# A nanobody against the sheet face of a DUF3168 protein

A tryptophan on a β-strand was the most distinctive residue of the site studied here, on a DUF3168 domain-containing protein from Actinomycetes. Aliphatic and aromatic side chains accompanied it, with several aspartates and an arginine on the surrounding strands and loops. All structures were modeled, and the effects on binding were estimated from them without experimental testing.

Target sequence: MRAHMEAVKALLAPLGRDVWFIDVPEGRPIAYPYIILWSSTGRMISETLCGTQSDLDDLLGVTCVGVSPEAVWSVSSLVRAALIDKHPQVDGRYVAELRLYDSQNVQADGDVTLPNSNRHPYFGVDLYSLRSTPA

Starting nanobody: QVQLVESGGGLVQAGGSLRLSCAASGFIFSLSFMHWYRQAPGKEREWVAAIYRGGDYTHYADSVKGRFTISRDNAKNTVYLQMNSLKPEDTAVYYCNVFQLLGASRSADYWGQGTQVTVSS

In silico complex, binder last:
């Protein structure tokens, strides 16, 4: 799973936005908008453990976070353009093209406040089909 | 406040069946990924099954595929694990789990207290 996450992050690199796995590190300045990648069935699976010989069929979670709903829609639109119909490159595997599976409504994050403000950031979740087989 | 309460565990003979339930509250259940995990004595907790939204996505560990079925009832905020053809190696504490990204900086990773399943040979 980790190699697949790194491959997806590589596809997002041209966007020039921070891309984190699962959580944003504590104590860092937050640069909006940013992107979080996560897996529906695995959290952090090392490729150094055995398991690269099995088929992967998972939902890749992509959370876009912005200062407004419009900012979230804008960055999620760029993420979709970068991921849909693309093949993440993972050594020793055939990875099917990514396809948008589902999109959740944009919501305010009530647990976080923006700097110098009482306002909250917004986030949206897109789910992509991630399928991979040994090459 | 997120709460997950498992029930339905017990003692059963090999080849038998049990149905586990997990009652959930304190989050938007219909948008969540719900999971079952299990932990046998002296072993690491292992993933068993996952279900998304209305049941349009389900996934199983190879060790239980074809024997276990995960389902959910969004009206009752409940997830189920139907366990058939039980084996002694299925003996474990079974945990309900929700994993959901809640926004800007954190995932939501909440666990129930677990329910014991014991399969006698």
């Amino acid at each position: 799973m980790r190699a697949h996450m790194e491959a997806v992050k590589a596809l997002l690199a041209p966007l020039g936005r921070d891309v984190w796995f699962i959580d944003v590190p504590e104590g860092r300045p937050i640069a909006y908008p940013y992107i979080i990648l996560w897996s529906s069935t695995g959290r952090m699976i090392s490729e150094t453990l055995c398991g690269t010989q099995s088929d992967l069929d998972d939902l890749l979670g992509v959370t876009c976070v912005g200062v407004s709903p419009e900012a979230v829609w804008s960055v999620s639109s760029l993420v979709r353009a970068a991921l849909i119909d693309k093949h993440p490159q993972v050594d020793g595997r055939y990875v099917a093209e990514l396809r948008l599976y589902d999109s959740q409504n944009v919501q305010a994050d009530g647990d976080v406040t923006l700097p110098n403000s009482n306002r909250h950031p917004y986030f949206g979740v897109d789910l992509y089909s991630l399928r991979s087989t040994p090459a | 406040q997120v709460q997950l309460v498992e029930s339905g565990g017990g003692l059963v003979q090999a080849g038998g069946s049990l149905r586990l339930s997990c009652a959930a509250s304190g989050f938007i259940f219909s948008l969540s990924f719900m999971h079952w995990y299990r932990q046998a004595p002296g072993k690491e907790r292992e993933w068993v099954a996952a279900i998304y939204r209305g049941g349009d996505y389900t996934h199983y560990a190879d060790s239980v595929k074809g024997r276990f079925t995960i389902s959910r009832d969004n009206a009752k905020n409940t997830v189920y694990l139907q366990m058939n053809s039980l084996k002694p190696e299925d003996t474990a504490v079974y945990y309900c789990n929700v994993f959901q990204l809640l926004g800007a900086s954190r995932s939501a990773d909440y666990w129930g207290q677990g329910t014991q399943v014991t399969v006698s040979s």

Residues were numbered sequentially along each chain, without an antibody numbering scheme. Every mutation was in the binder, and each trial was compared with the parent sequence, meaning the best design up to that point.

## CDR3 and the central tryptophan

The first trial, L101->M in CDR3, was computed to be favorable and became the parent sequence. Leucine had rested against target I36 and W38, whereas methionine kept only W38, and binder A104 lost a backbone hydrogen bond to target Y34. A flexible side chain may have settled more easily against the tryptophan, but the contacts did not explain the gain.

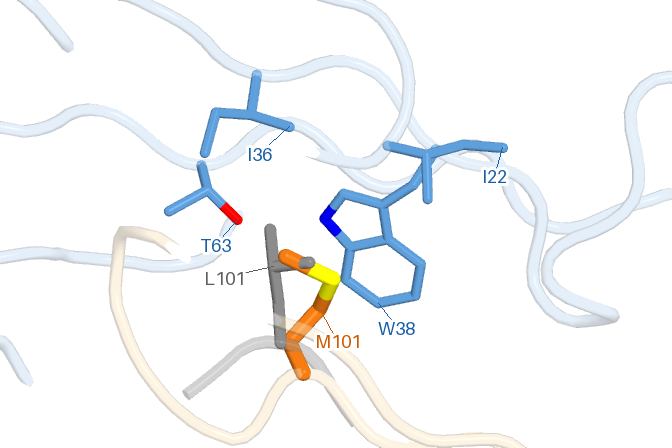
L101->M beside target I22, I36, W38 and T63, with the old side chain in gray, the new one in orange and target residues in blue. Throughout, dashed lines are the polar contacts of just the one model drawn; some don't hold up in repeat predictions, and the text doesn't count them.

With D109->S, the ranking was essentially unchanged, and the parent sequence was retained. The binder's aspartate had formed a salt bridge with target R43, while serine found no lasting partner. Contacts shifted elsewhere, including new backbone hydrogen bonds to target Y34 and Y101, which may have offset the loss.

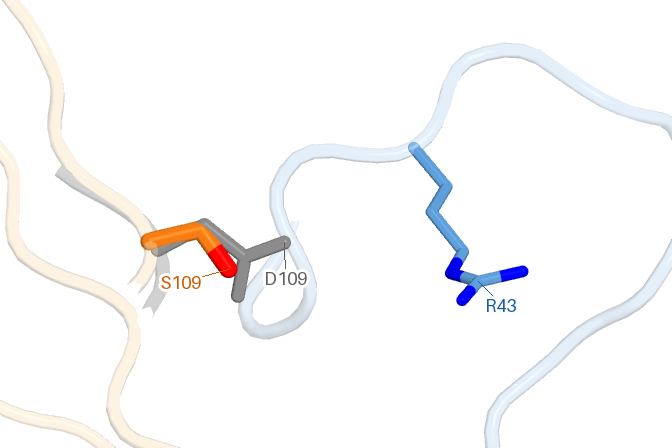
D109->S shown with target R43.

The CDR3 combination A104->P, S105->G and S107->F was favored by the calculation and carried forward. Proline, which has no amide hydrogen, gave up alanine's backbone hydrogen bond to target D109 but lay against that residue and T63, in addition to V65 and F123. Position 105 remained at the margin of the interface. Phenylalanine reached target I22 and W38, where serine had only grazed I22, and binder M101 gained target F123 and V125. Broader nonpolar contact was a plausible cause, although no single mutation could be credited.

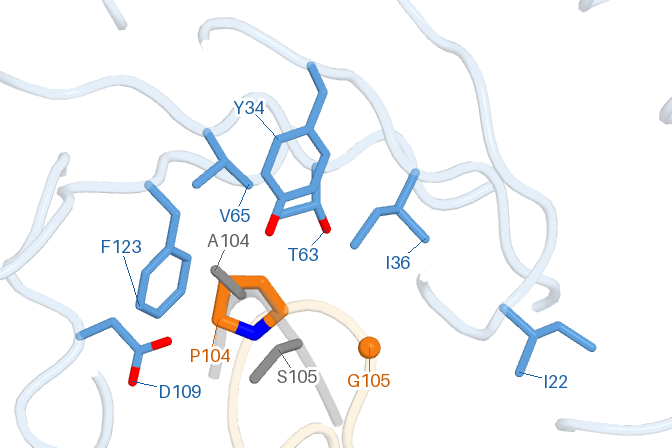
A104->P and S105->G among target I22, Y34, I36, T63, V65, D109 and F123.

Together, L31->I, G103->R and P104->A ranked far worse. Arginine formed a salt bridge with target D111, and alanine restored the backbone bond to target D109. However, the CDR1 residue at 31 withdrew from target V125 and only brushed Q104, alanine lost target T63, and binder M101 left target W38. The new polar contacts apparently could not compensate.

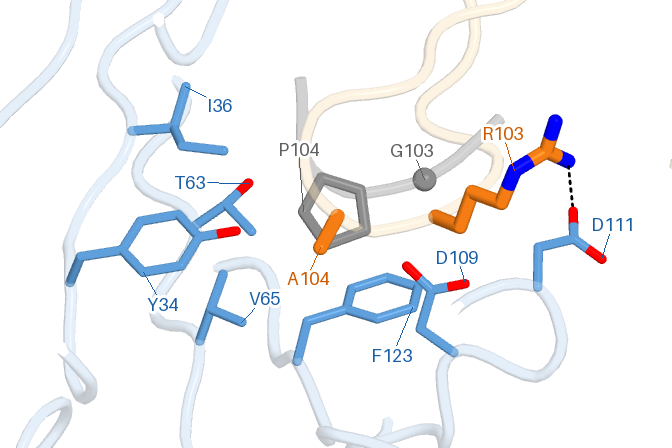
P104->A and G103->R near target T63, V65, D109, D111 and F123.

On its own, P104->A was disfavored by the calculation. Alanine again recovered the hydrogen bond while giving up side-chain contact with target T63 and D109, suggesting that covering this patch mattered more than the bond. The penalty was smaller than in the preceding trial, so the other mutations there had probably added to it.

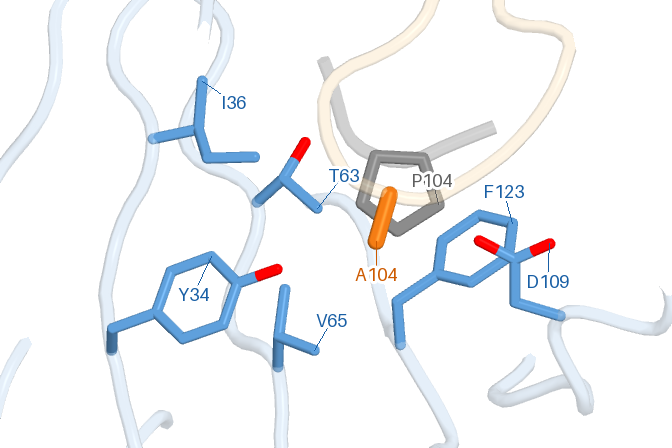
P104->A with target T63, V65, D109 and F123.

## The CDR1 and CDR2 contacts alongside CDR3

The set Y57->T, G105->N and F107->S was expected to reduce affinity greatly. Binder Y57, in CDR2, had hydrogen-bonded to target D57 and the D58 backbone while lying against L59 and Y101, and binder F107 had covered target I22 and W38. The variant could not be placed reliably on the target. Removing aromatic rings from separate parts of the interface was a possible cause, but so was the loss of glycine.

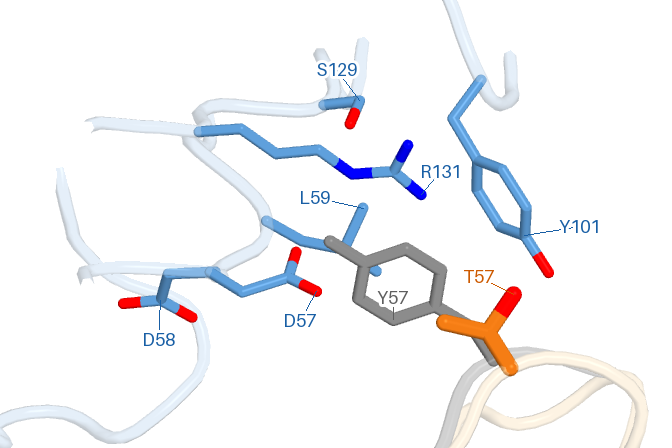
Y57->T, superimposed on the parent's pose, beside target D57, D58, L59 and Y101.

Combining L31->I, M101->L and A108->G proved superior by the score and gave the next parent sequence. Isoleucine preserved the contacts with target Q104 and V125, leucine kept target W38 and V125 but not F123, and position 108 had no persistent partner in either form. In CDR2, D56 gained a backbone hydrogen bond to target Y101, while R53 lost its salt bridge to target D102. These exchanges offered no clear explanation, though glycine may have eased the CDR3 conformation.

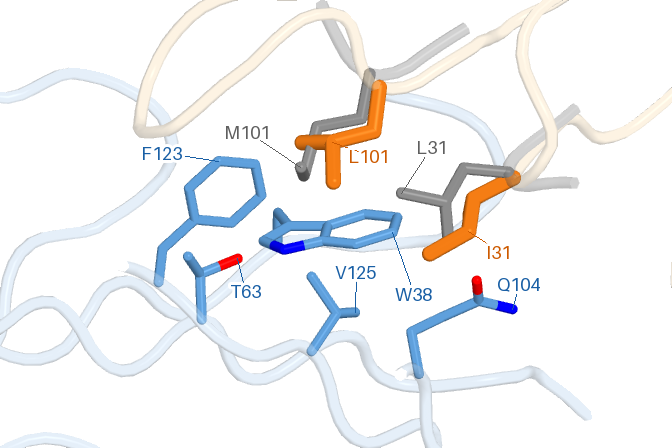
M101->L and L31->I with target W38, T63, Q104, F123 and V125.

The calculation strongly disfavored I31->T, F33->L and F99->Y in combination. Threonine lost hold of target Q104 and V125. Binder F33 had spanned target W38, S40, L59 and L127, of which leucine reached only S40. Tyrosine at 99 kept target T41 and G42 but lost W38 and S40. Since binder L101 also left the tryptophan, the nonpolar cluster around it seemed to have loosened as a whole.

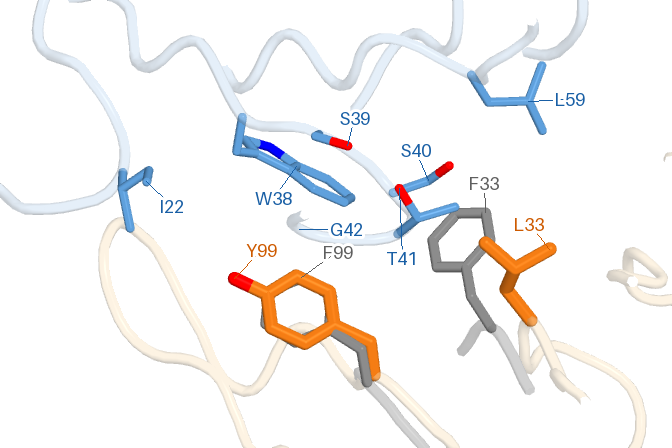
F99->Y and F33->L around target W38, S40, T41, G42 and L59.

## CDR3 between the sheet and its flanking loops

G105->S was computed to be highly unfavorable. Both residues made only glancing contact near target I22 and D23, but with serine, binder L101 lost target V125 and binder P104 lost target T63. Glycine tolerates backbone angles that strain other residues, so it may have helped its neighbors to seat.

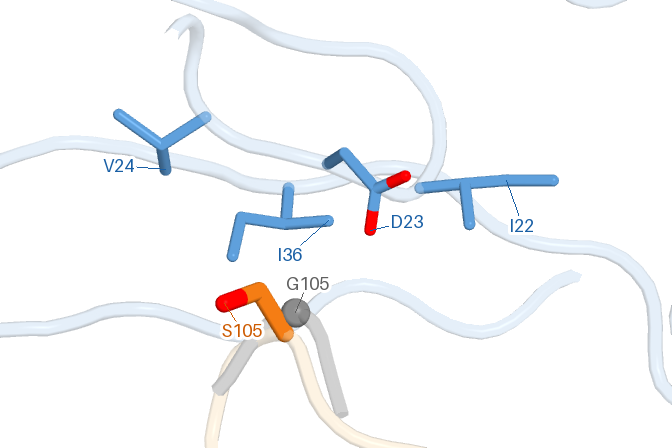
G105->S near target I22, D23, V24 and I36.

A trial of F33->Y, Y52->S and P104->Y was markedly inferior by the score. No dependable binding geometry emerged, so new contacts could not be assessed. In the parent sequence, binder Y52 had lain across target L59, Y101 and L127 and hydrogen-bonded to D102. Serine could hardly have covered that surface, and the new tyrosines may have crowded the sites held by F33 and P104, but these effects were not separated.

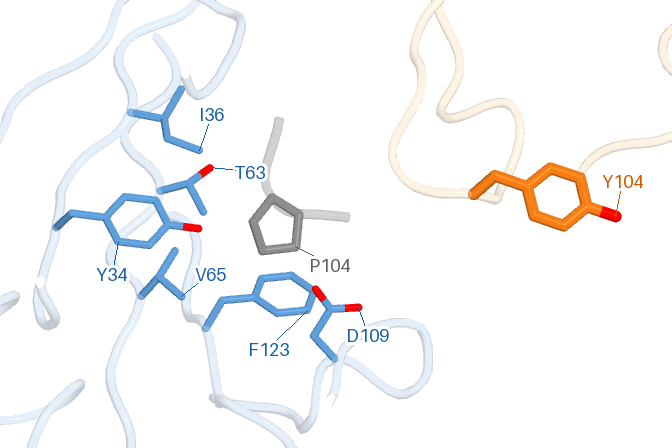
P104->Y, overlaid on the parent's pose, among target Y34, I36, T63, V65, D109 and F123.

F99->H ranked worse. Histidine stayed against target T41 and G42 but lost W38 and S40, as tyrosine had, and the salt bridge from binder D109 to target R43 disappeared. A more polar ring appeared less suited to the tryptophan's surface.

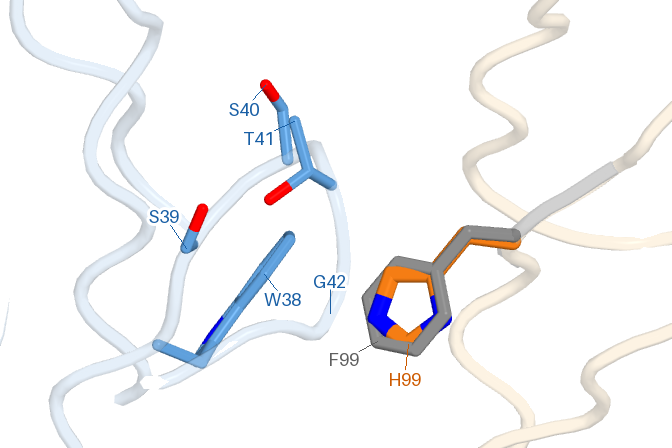
F99->H beside target W38, S39, S40, T41 and G42.

For F107->P, a large reduction in affinity was expected. Proline touched target I22 and D23 but no longer reached W38, and binder I31 lost target Q104 and V125. Both the shorter reach and the constrained backbone could have contributed.

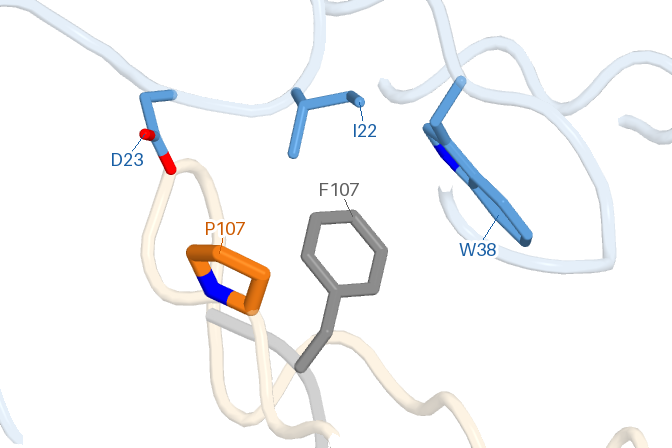
F107->P with target I22, D23 and W38.

P104->D was strongly disfavored by the calculation. Proline had sat against target T63, V65, D109 and F123, whereas the aspartate variant gave no trustworthy model of the complex. A carboxylate there would probably have been stripped of water by the nonpolar side chains and repelled by target D109.

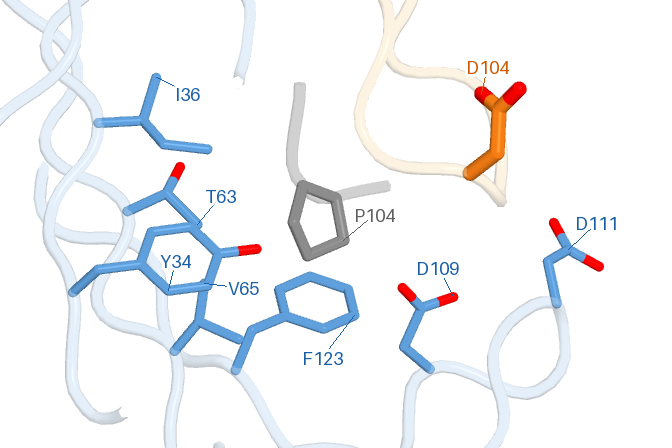
P104->D, placed on the parent's pose, near target T63, V65, D109, D111 and F123.

The mutation P104->E also ranked far worse, and its position on the target was likewise uncertain. The longer side chain offered no rescue, which suggested that negative charge suited this patch poorly at either length.

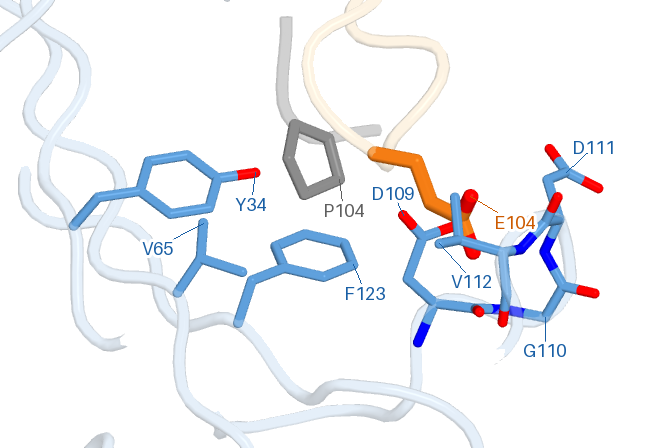
P104->E, superimposed on the parent's pose, near target V65, D109, D111, V112 and F123.

F99->A was inferior by the score. Of the surface that phenylalanine had covered, from target W38 to G42, alanine only skimmed T41. Binder H35 lost its hydrogen bond to the target S40 backbone, binder L101 left target W38, and binder F107 shifted from target I22 toward G42. The ring at 99 therefore seemed to support its neighbors as well.

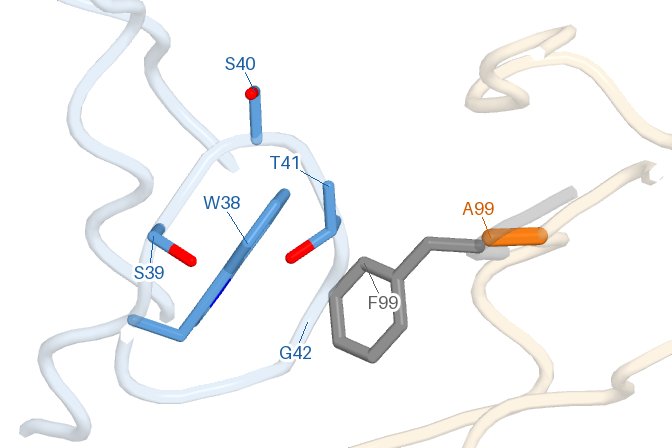
F99->A beside target W38, S39, S40, T41 and G42.

The substitution P104->I was expected to enhance affinity and was adopted as the parent sequence. Isoleucine kept target V65, D109 and F123, exchanged T63 for P121, and formed the backbone hydrogen bond to D109. Binder R106 also came to lie against target D111. Isoleucine apparently combined proline's nonpolar coverage with the amide hydrogen that alanine had offered.

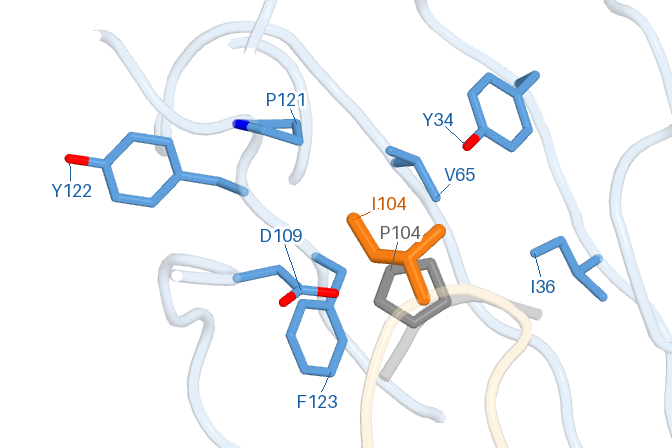
P104->I among target Y34, I36, V65, D109, P121 and F123.

Introducing F33->L, L101->M and F107->M was computed to be very unfavorable. Methionine at 107 retained target I22 and W38, and methionine at 101 kept W38 while trading V125 for I36 and T63. Leucine at 33 again lost target W38, L59 and L127, and binder I31 also left the tryptophan. The recurrence pointed to F33->L, although it was never tried alone.

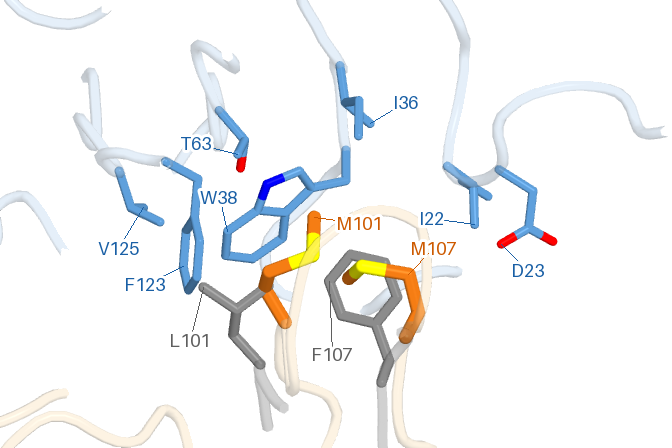
L101->M and F107->M around target I22, I36, W38, T63 and V125.

## The interface as a whole

The best design was the parent sequence produced by P104->I. It ranked far better than the starting nanobody, had a confidently modeled interface, and differed from the start by L31->I, A104->I, S105->G, S107->F and A108->G.

Final nanobody: QVQLVESGGGLVQAGGSLRLSCAASGFIFSISFMHWYRQAPGKEREWVAAIYRGGDYTHYADSVKGRFTISRDNAKNTVYLQMNSLKPEDTAVYYCNVFQLLGIGRFGDYWGQGTQVTVSS

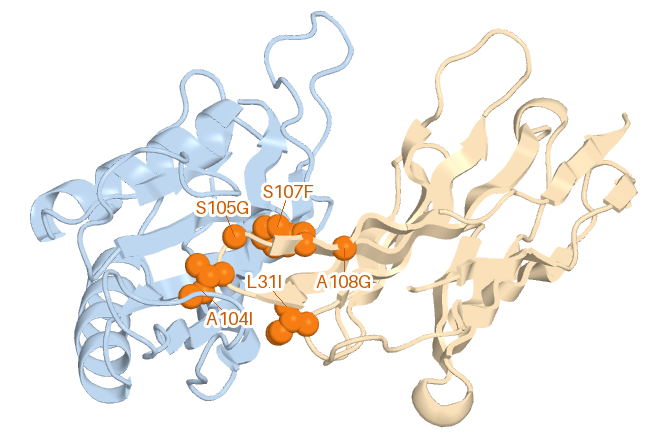
The final complex, with the target in pale blue, the binder in pale orange and side chains that differ from the start as orange spheres.

The predictions favored a binder that surrounded target W38 with nonpolar side chains: phenylalanine at 99 and 107, probably also at 33, and aliphatic residues at 31 and 101. At binder position 104, they favored a medium-sized hydrophobic residue covering target V65 and F123 with its backbone free to bond to target D109, followed by glycine at 105. The CDR2 tyrosines Y52 and Y57 covered target L59 and Y101, though their individual contributions were not isolated.

Salt bridges appeared less decisive, since the one to target R43 could be removed with little computed effect. The changes to avoid, according to the predictions, were an acidic residue at 104, serine at 105, proline at 107, and smaller or more polar replacements for F99 that left the target's tryptophan less well covered.